# Designing a helical minibinder against an acylneuraminate cytidylyltransferase family protein

The surface covered by the binder lay mostly near the C-terminus of the target, an acylneuraminate cytidylyltransferase family protein from Gammaproteobacteria. There a helix presented aromatic and small side chains, flanked by charged ones. All structures and binding effects described here were predicted by computation, and none was measured in a laboratory.

Target sequence: MATIAIIPARGGSKRLPGKNIKALGGKPLIAWTIEAALHSGCFDRVIVSTDDQAIADVAVAFGAEVPFLRPAELSGDMATSDAVIEHAVNWLEQHEALTIDTVALLQPTSPFRHAEHIKSAVALMQEKQAEGVVSVTASDVRLELCNTLPADHSLAGFINISANAAAKRTQDMRQIYELNGAIYLFKRHIVGQLAQLYAPTSKAFAYVMPLEDSVDIDTARDFAWAEFCLSTKL

Starting binder, 75 residues: MKTDEEKYEEMFGAAYAFIASESEEETARRLERLRRLFEARAEELGISFEEFLKEYGVPIYAAALTAYRREQARR

Structure prediction before any mutation:
Amino acid sequence: MATIAIIPARGGSKRLPGKNIKALGGKPLIAWTIEAALHSGCFDRVIVSTDDQAIADVAVAFGAEVPFLRPAELSGDMATSDAVIEHAVNWLEQHEALTIDTVALLQPTSPFRHAEHIKSAVALMQEKQAEGVVSVTASDVRLELCNTLPADHSLAGFINISANAAAKRTQDMRQIYELNGAIYLFKRHIVGQLAQLYAPTSKAFAYVMPLEDSVDIDTARDFAWAEFCLSTKL
Amino acid sequence: MKTDEEKYEEMFGAAYAFIASESEEETARRLERLRRLFEARAEELGISFEEFLKEYGVPIYAAALTAYRREQARR
């Protein structure tokens, strides 16, 4: 029974071309995630799913496996993470007769998610006998002051007065958390139905990451910020 | 002598300006200003820059990013 890491890295980043192999702190962005996965000691296999040969070459150079190139139909803007993960898992089961117990989705855009975070998430999954663990970070959003706005701009029902009254009794427990995209850990049977991690009957648990470890890189400015954070280590 | 609130607002404003940068030249210049403000404040507090960034700098950046995204959504 194998525990595997899947690192999805397509070549077609619109907001920052070549993002996954662009150097951050002297090594390719994707290498941060590959090394975190390898150094965690938690995975029997570390797989990069990519449609891009340059990304594949970098991934192999840093010790990951690229047993296939991602099909073109799963490399567009409309491809879901669920579909990408399902393809990778099915390929390994079919072509290598691999028996998979647990899958980690590790996005290369979270370079500051390190081996210790992965170890902690795996430990949490074991402690809770969980079917999944997903990383979150604290958010300063005040959900009680947020809602959708109808086309007529009415404020009817905008604030949930009953929920706000209940919240006042637990104000010191109102810390909001958001998914930070850094770690998705789940049992094999959840592949193809990742939304079940958040269902009312879910046996998934949150792994809380510090805000400073939750950098997400989408744009050149995000990249510059990440470089700035790394310069403090000199 | 600036108050703690005035120092916070200055750092927040510098982070917001960095996030709002429209060129590589602006990005570099505004990031350097942000660095200087953070370094000065860390020195005043008697803590390392790494410790300052973790405790104060990252939260300031995150708050400024949230404000910037909110302003962009209004356009």

Initially, binder helix 1 met target Arg221, Ala224 and Trp225, helix 2 gathered around target Phe228, and helix 3 stretched from target Thr232 to Leu211 and Glu212. Each mutant was built on the running best and compared with it. Replacements were always in the binder, and residues numbered above 100 belong to the target.

## 1. Leu34→Asp/Lys54→Arg

When Leu34→Asp/Lys54→Arg was introduced, the predicted complex was far weaker. Leu34 in helix 2 had grazed target Trp225, and Lys54 in helix 3 had formed a salt bridge with target Glu212. The mutant could not be placed reliably. Arginine preserves the positive charge, so a carboxylate near the aromatic patch seemed the likelier problem, although the replacements were not separated.

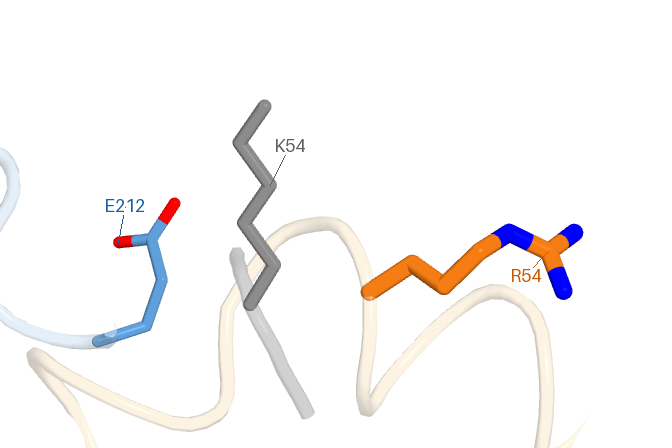
Lys54→Arg near target Glu212, with the mutant laid onto the earlier pose (old side chain gray, new orange, target blue). These views use one predicted model apiece and draw its polar contacts as dashes; only those that persist from model to model count as bonds in the text.

## 2. Leu53→Ala

The helix 3 replacement Leu53→Ala was predicted to weaken binding greatly. Leucine had rested against target Cys229 and Thr232, whereas alanine gave no dependable binding arrangement. A methyl group was probably too small to fill that space.

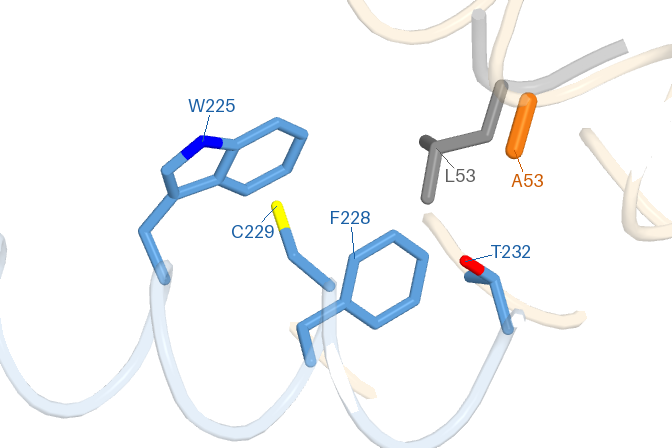
Leu53→Ala with target Trp225, Phe228, Cys229 and Thr232.

## 3. Phe49→Leu

Carrying Phe49→Leu, the modelled complex appeared far more stable than the running best. In helix 3, phenylalanine had contacted target Phe228 and Thr232. Leucine kept only Thr232, but binder Phe38 now reached target Trp225, and binder Glu50 reached target Lys233. The smaller side chain may have let its neighbours settle closer. This mutant became the running best.

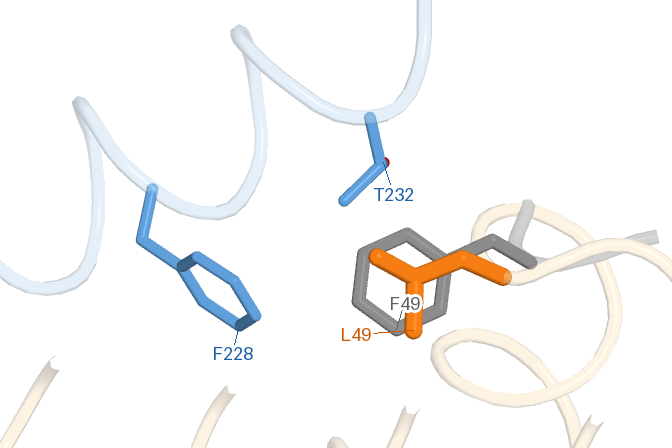
Phe49→Leu with target Phe228 and Thr232.

## 4. Val58→Ser

With Val58→Ser, predicted affinity stayed about where it was. Valine in helix 3 had touched target Leu211 and Glu212. Serine retained only Glu212, while binder Ser21 gained a backbone hydrogen bond to target Arg221. The lost contact was apparently minor or compensated. Valine was retained.

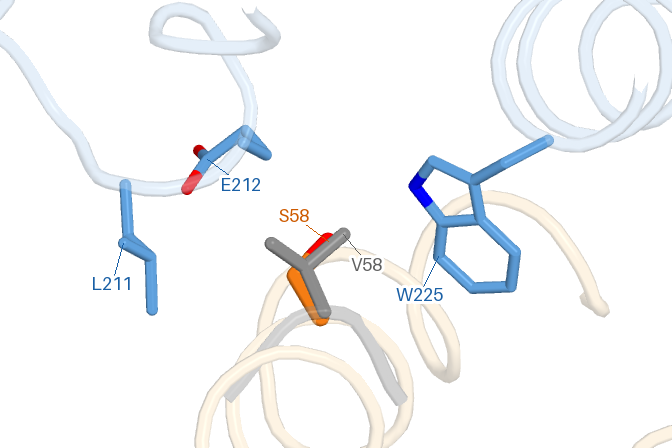
Val58→Ser with target Leu211, Glu212 and Trp225.

## 5. Val58→Ala/Tyr61→Phe

When Val58→Ala/Tyr61→Phe was introduced, the computed complex was weaker. Alanine kept target Glu212 but lost Leu211, and phenylalanine lay against target Trp225 as tyrosine had. Binder Leu53 also lost contact with target Phe228. Since a small serine had been tolerated at position 58, suspicion fell on the missing tyrosine hydroxyl, but neither replacement was tested alone.

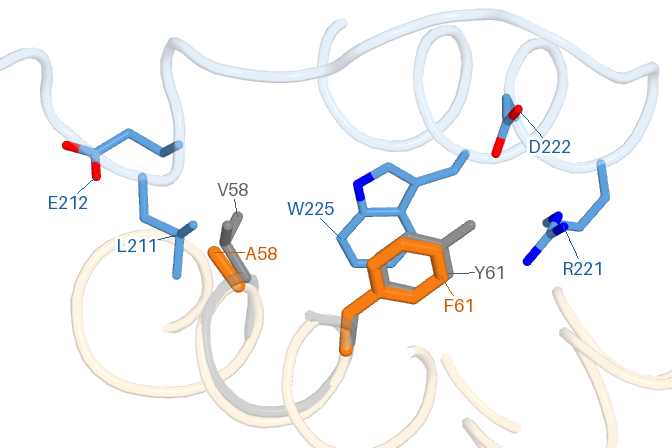
Val58→Ala/Tyr61→Phe with target Leu211, Glu212, Arg221, Asp222 and Trp225.

## 6. Leu49→Tyr

The aromatic replacement Leu49→Tyr sharply weakened predicted binding. Tyrosine still met target Thr232, but binder Phe38 lost target Trp225, and binder Glu50 lost target Thr232 and Lys233. Leucine had now outperformed both phenylalanine and tyrosine, suggesting that a ring here held neighbouring side chains off the target.

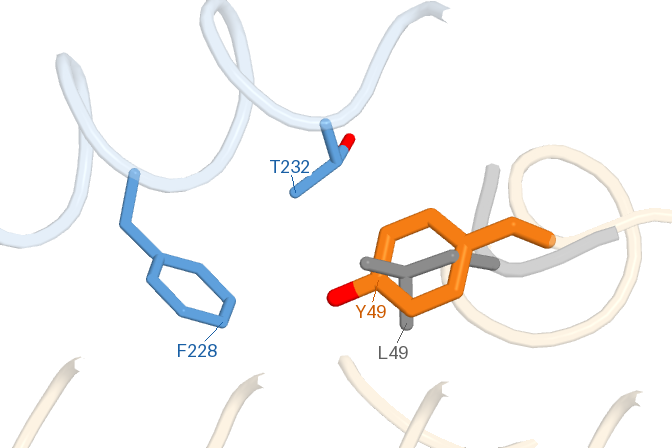
Leu49→Tyr with target Phe228 and Thr232.

## 7. Leu34→Tyr

Carrying Leu34→Tyr, the modelled complex appeared much less stable than the running best. Leucine had only brushed target Trp225, while tyrosine pressed against both Trp225 and Phe228. However, binder Phe38, Glu50 and Ala62 lost target Trp225, Thr232 and Leu211, respectively. The larger ring seemingly made its own contacts at the expense of the wider fit.

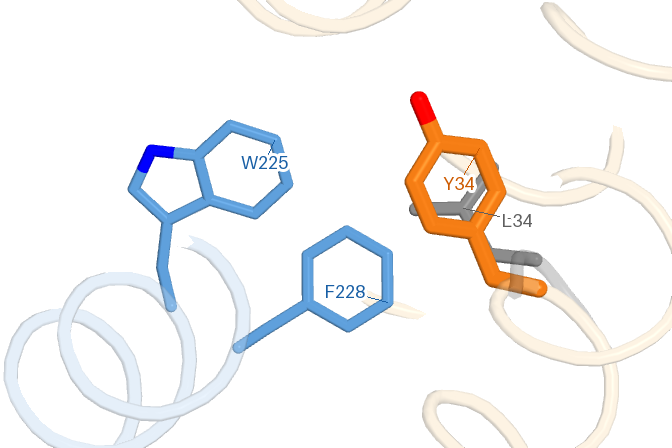
Leu34→Tyr with target Trp225 and Phe228.

## 8. Glu50→Tyr

With Glu50→Tyr, expected affinity was essentially unchanged. Both side chains lay against target Thr232 and Lys233, so this helix 3 position at the rim of the site did not appear to need a negative charge. Glutamate stayed in the running best.

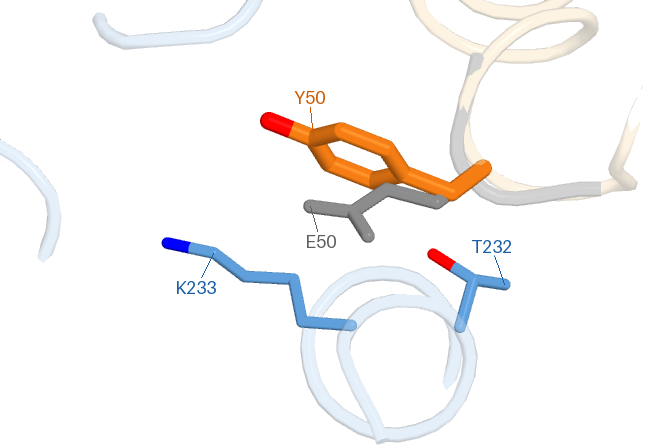
Glu50→Tyr with target Thr232 and Lys233.

## 9. Pro59→Leu

When Pro59→Leu was introduced, the predicted complex was weaker. Leucine contacted target Leu211 as proline had, but binder Ala62 no longer did. Proline often bends a helix, and it may have shaped helix 3 to follow this surface.

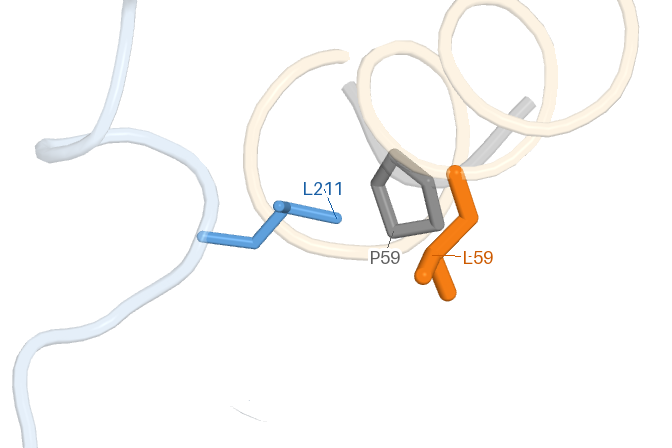
Pro59→Leu with target Leu211.

## 10. Phe38→Lys

The helix 2 replacement Phe38→Lys was computed to weaken binding severely. Phenylalanine had spanned target Trp225 and Phe228, and with lysine no trustworthy placement emerged. A flexible, charged side chain was presumably a poor substitute for a broad ring against this nonpolar patch.

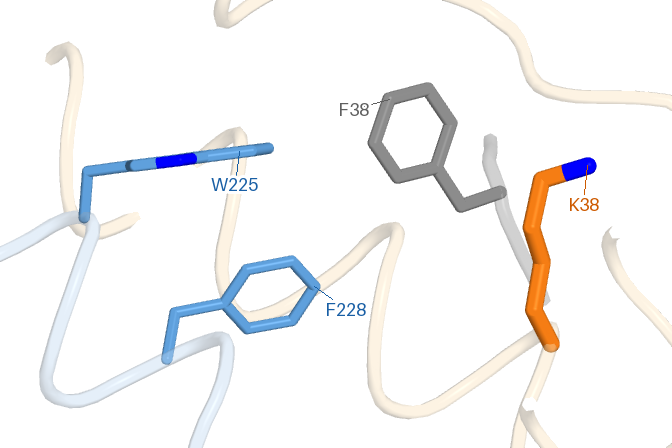
Phe38→Lys near target Trp225 and Phe228, with the mutant laid onto the earlier pose.

## 11. Glu24→Asp/Thr27→Ile

Carrying Glu24→Asp/Thr27→Ile, the modelled complex appeared more stable than the running best. In helix 2, Glu24 had lacked any lasting target contact, and Thr27 had just skimmed target Ala224. Aspartate now lightly touched target Ala220, while isoleucine nestled against Ala220 and Arg221. Binder Leu49 also gained target Phe228.

Isoleucine plausibly suited the alanine methyl group and the aliphatic stem of arginine, although its contribution was not isolated. Both replacements joined Leu49 in the running best.

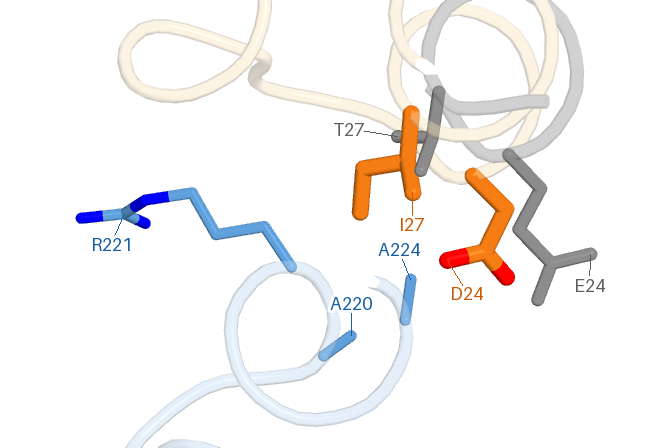
Glu24→Asp/Thr27→Ile with target Ala220, Arg221 and Ala224.

## 12. Val58→Arg/Tyr68→Trp

With Val58→Arg/Tyr68→Trp, predicted affinity fell. Arginine traded target Leu211 for Cys229, stayed against Glu212 and hydrogen-bonded to its backbone. Further along helix 3, tryptophan only grazed target Arg221, like tyrosine before it. Binder Arg35 gained a hydrogen bond to target Ser231. These contacts did not explain the decline.

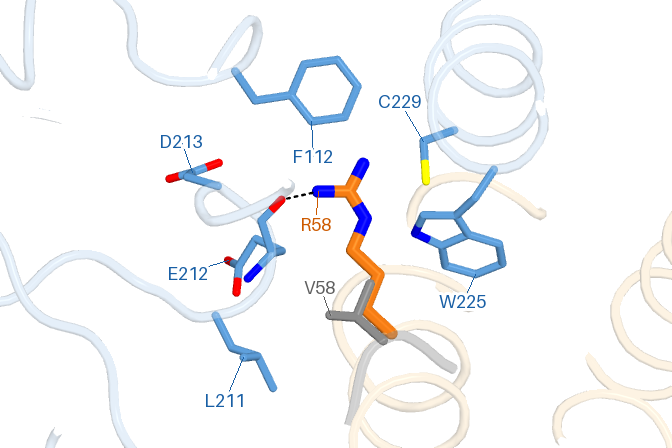
Val58→Arg with target Phe112, Leu211, Glu212, Asp213, Trp225 and Cys229.

## 13. Leu31→Val/Phe38→Met

The helix 2 pair Leu31→Val/Phe38→Met weakened predicted binding. Both positions kept target Phe228, but valine lost Ala224 and methionine lost Trp225. Binder Leu49 and Ala62 also parted from target Phe228 and Leu211, respectively.

In exchange, binder Phe18 reached target Ala224, Arg35 hydrogen-bonded to target Ser231, and Glu50 formed a salt bridge with target Lys233. These gains apparently could not offset thinner hydrophobic packing, for which either replacement might have been responsible.

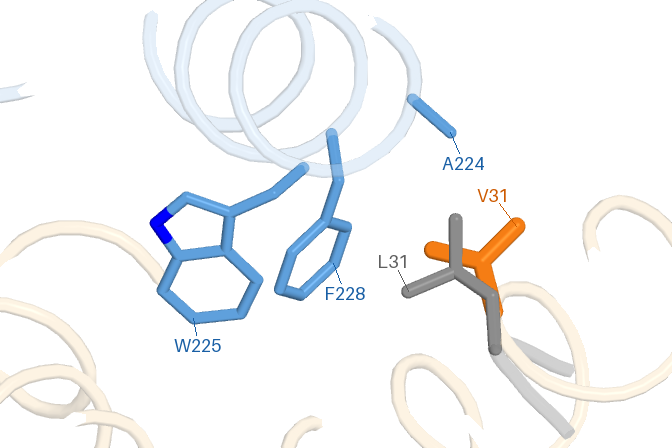
Leu31→Val with target Ala224, Trp225 and Phe228.

## 14. Val58→Ser

When Val58→Ser was introduced into the binder now bearing Asp24 and Ile27, the predicted complex was about as tight as before. This time serine maintained the contacts that valine made with target Leu211 and Glu212. Position 58 again seemed not to require a hydrophobic side chain, and valine remained.

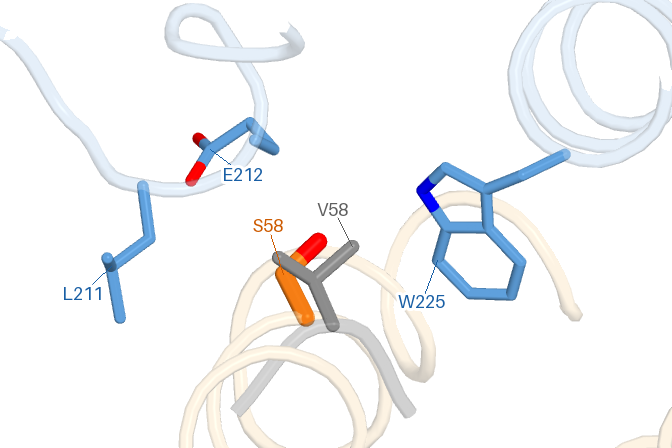
Val58→Ser with target Leu211, Glu212 and Trp225.

## 15. Leu34→Ser/Thr66→Lys

Carrying Leu34→Ser/Thr66→Lys, the modelled complex appeared far less stable than the running best. Leu34 had brushed target Trp225, and Thr66 in helix 3 had skimmed target loop residues Asp140 and Val141. Neither new side chain held a target contact, and the binder shifted. Its Ile19 lost a backbone hydrogen bond to target Arg221, while Glu50 and Leu53 lost target Thr232 and Trp225, respectively.

Every mutant at position 34 had fared badly, suggesting that leucine supported the packing behind the interface. A contribution from Lys66 could not be excluded.

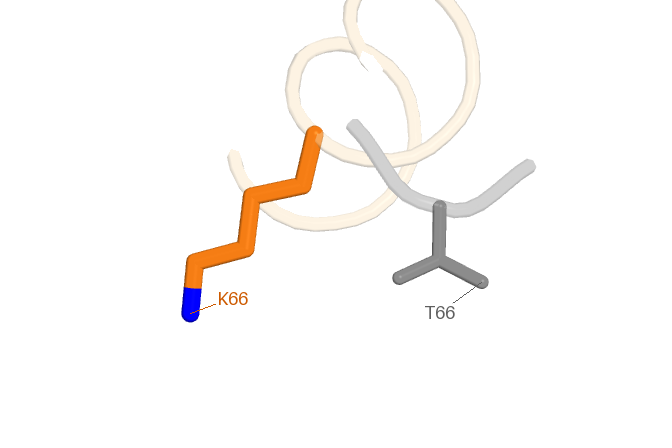
Thr66→Lys, with the old binder laid onto the new pose and no target residue close enough to draw.

## The overall best and what this target wants

The best design came from mutant 11. It carried Glu24→Asp/Thr27→Ile/Phe49→Leu and was predicted to bind far better than the starting binder.

Final sequence: MKTDEEKYEEMFGAAYAFIASESDEEIARRLERLRRLFEARAEELGISLEEFLKEYGVPIYAAALTAYRREQARR

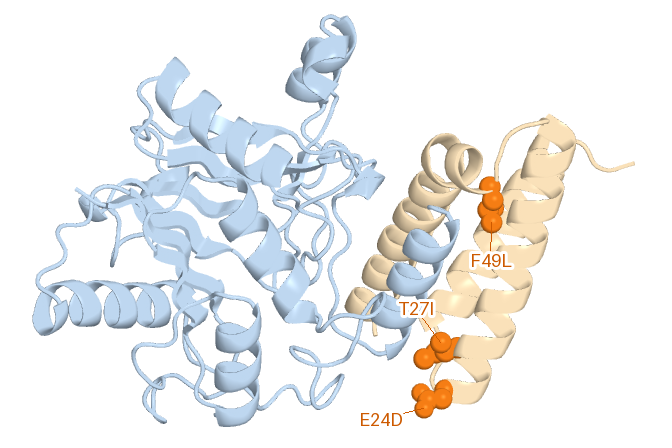
The final complex, with the target pale blue, the binder pale orange and side chains that differ from the start as orange spheres.

The predictions favored a closely fitted hydrophobic face over target Trp225 and Phe228. The binder supplied aromatic rings at Phe18, Phe38 and Tyr61 and leucines at 31, 49 and 53, with Arg35 alongside Phe228. Near target Ala220 and Arg221, the favored design paired Ile27 with Asp24 and kept the Ile19 backbone hydrogen bond. Binder Lys54, Val58, Pro59 and Ala62 covered target Leu211 and Glu212. The rim was more permissive, accepting tyrosine at binder position 50 and serine at 58.

The predictions argued against rings at binder positions 34 and 49, truncation of Leu53, lysine at 38 and leucine in place of Pro59. Polar residues at 34 were also disfavored, though tested only in pairs. Overall, they favored side chains sized to let the whole face settle on the target over new contacts gained at the expense of existing packing.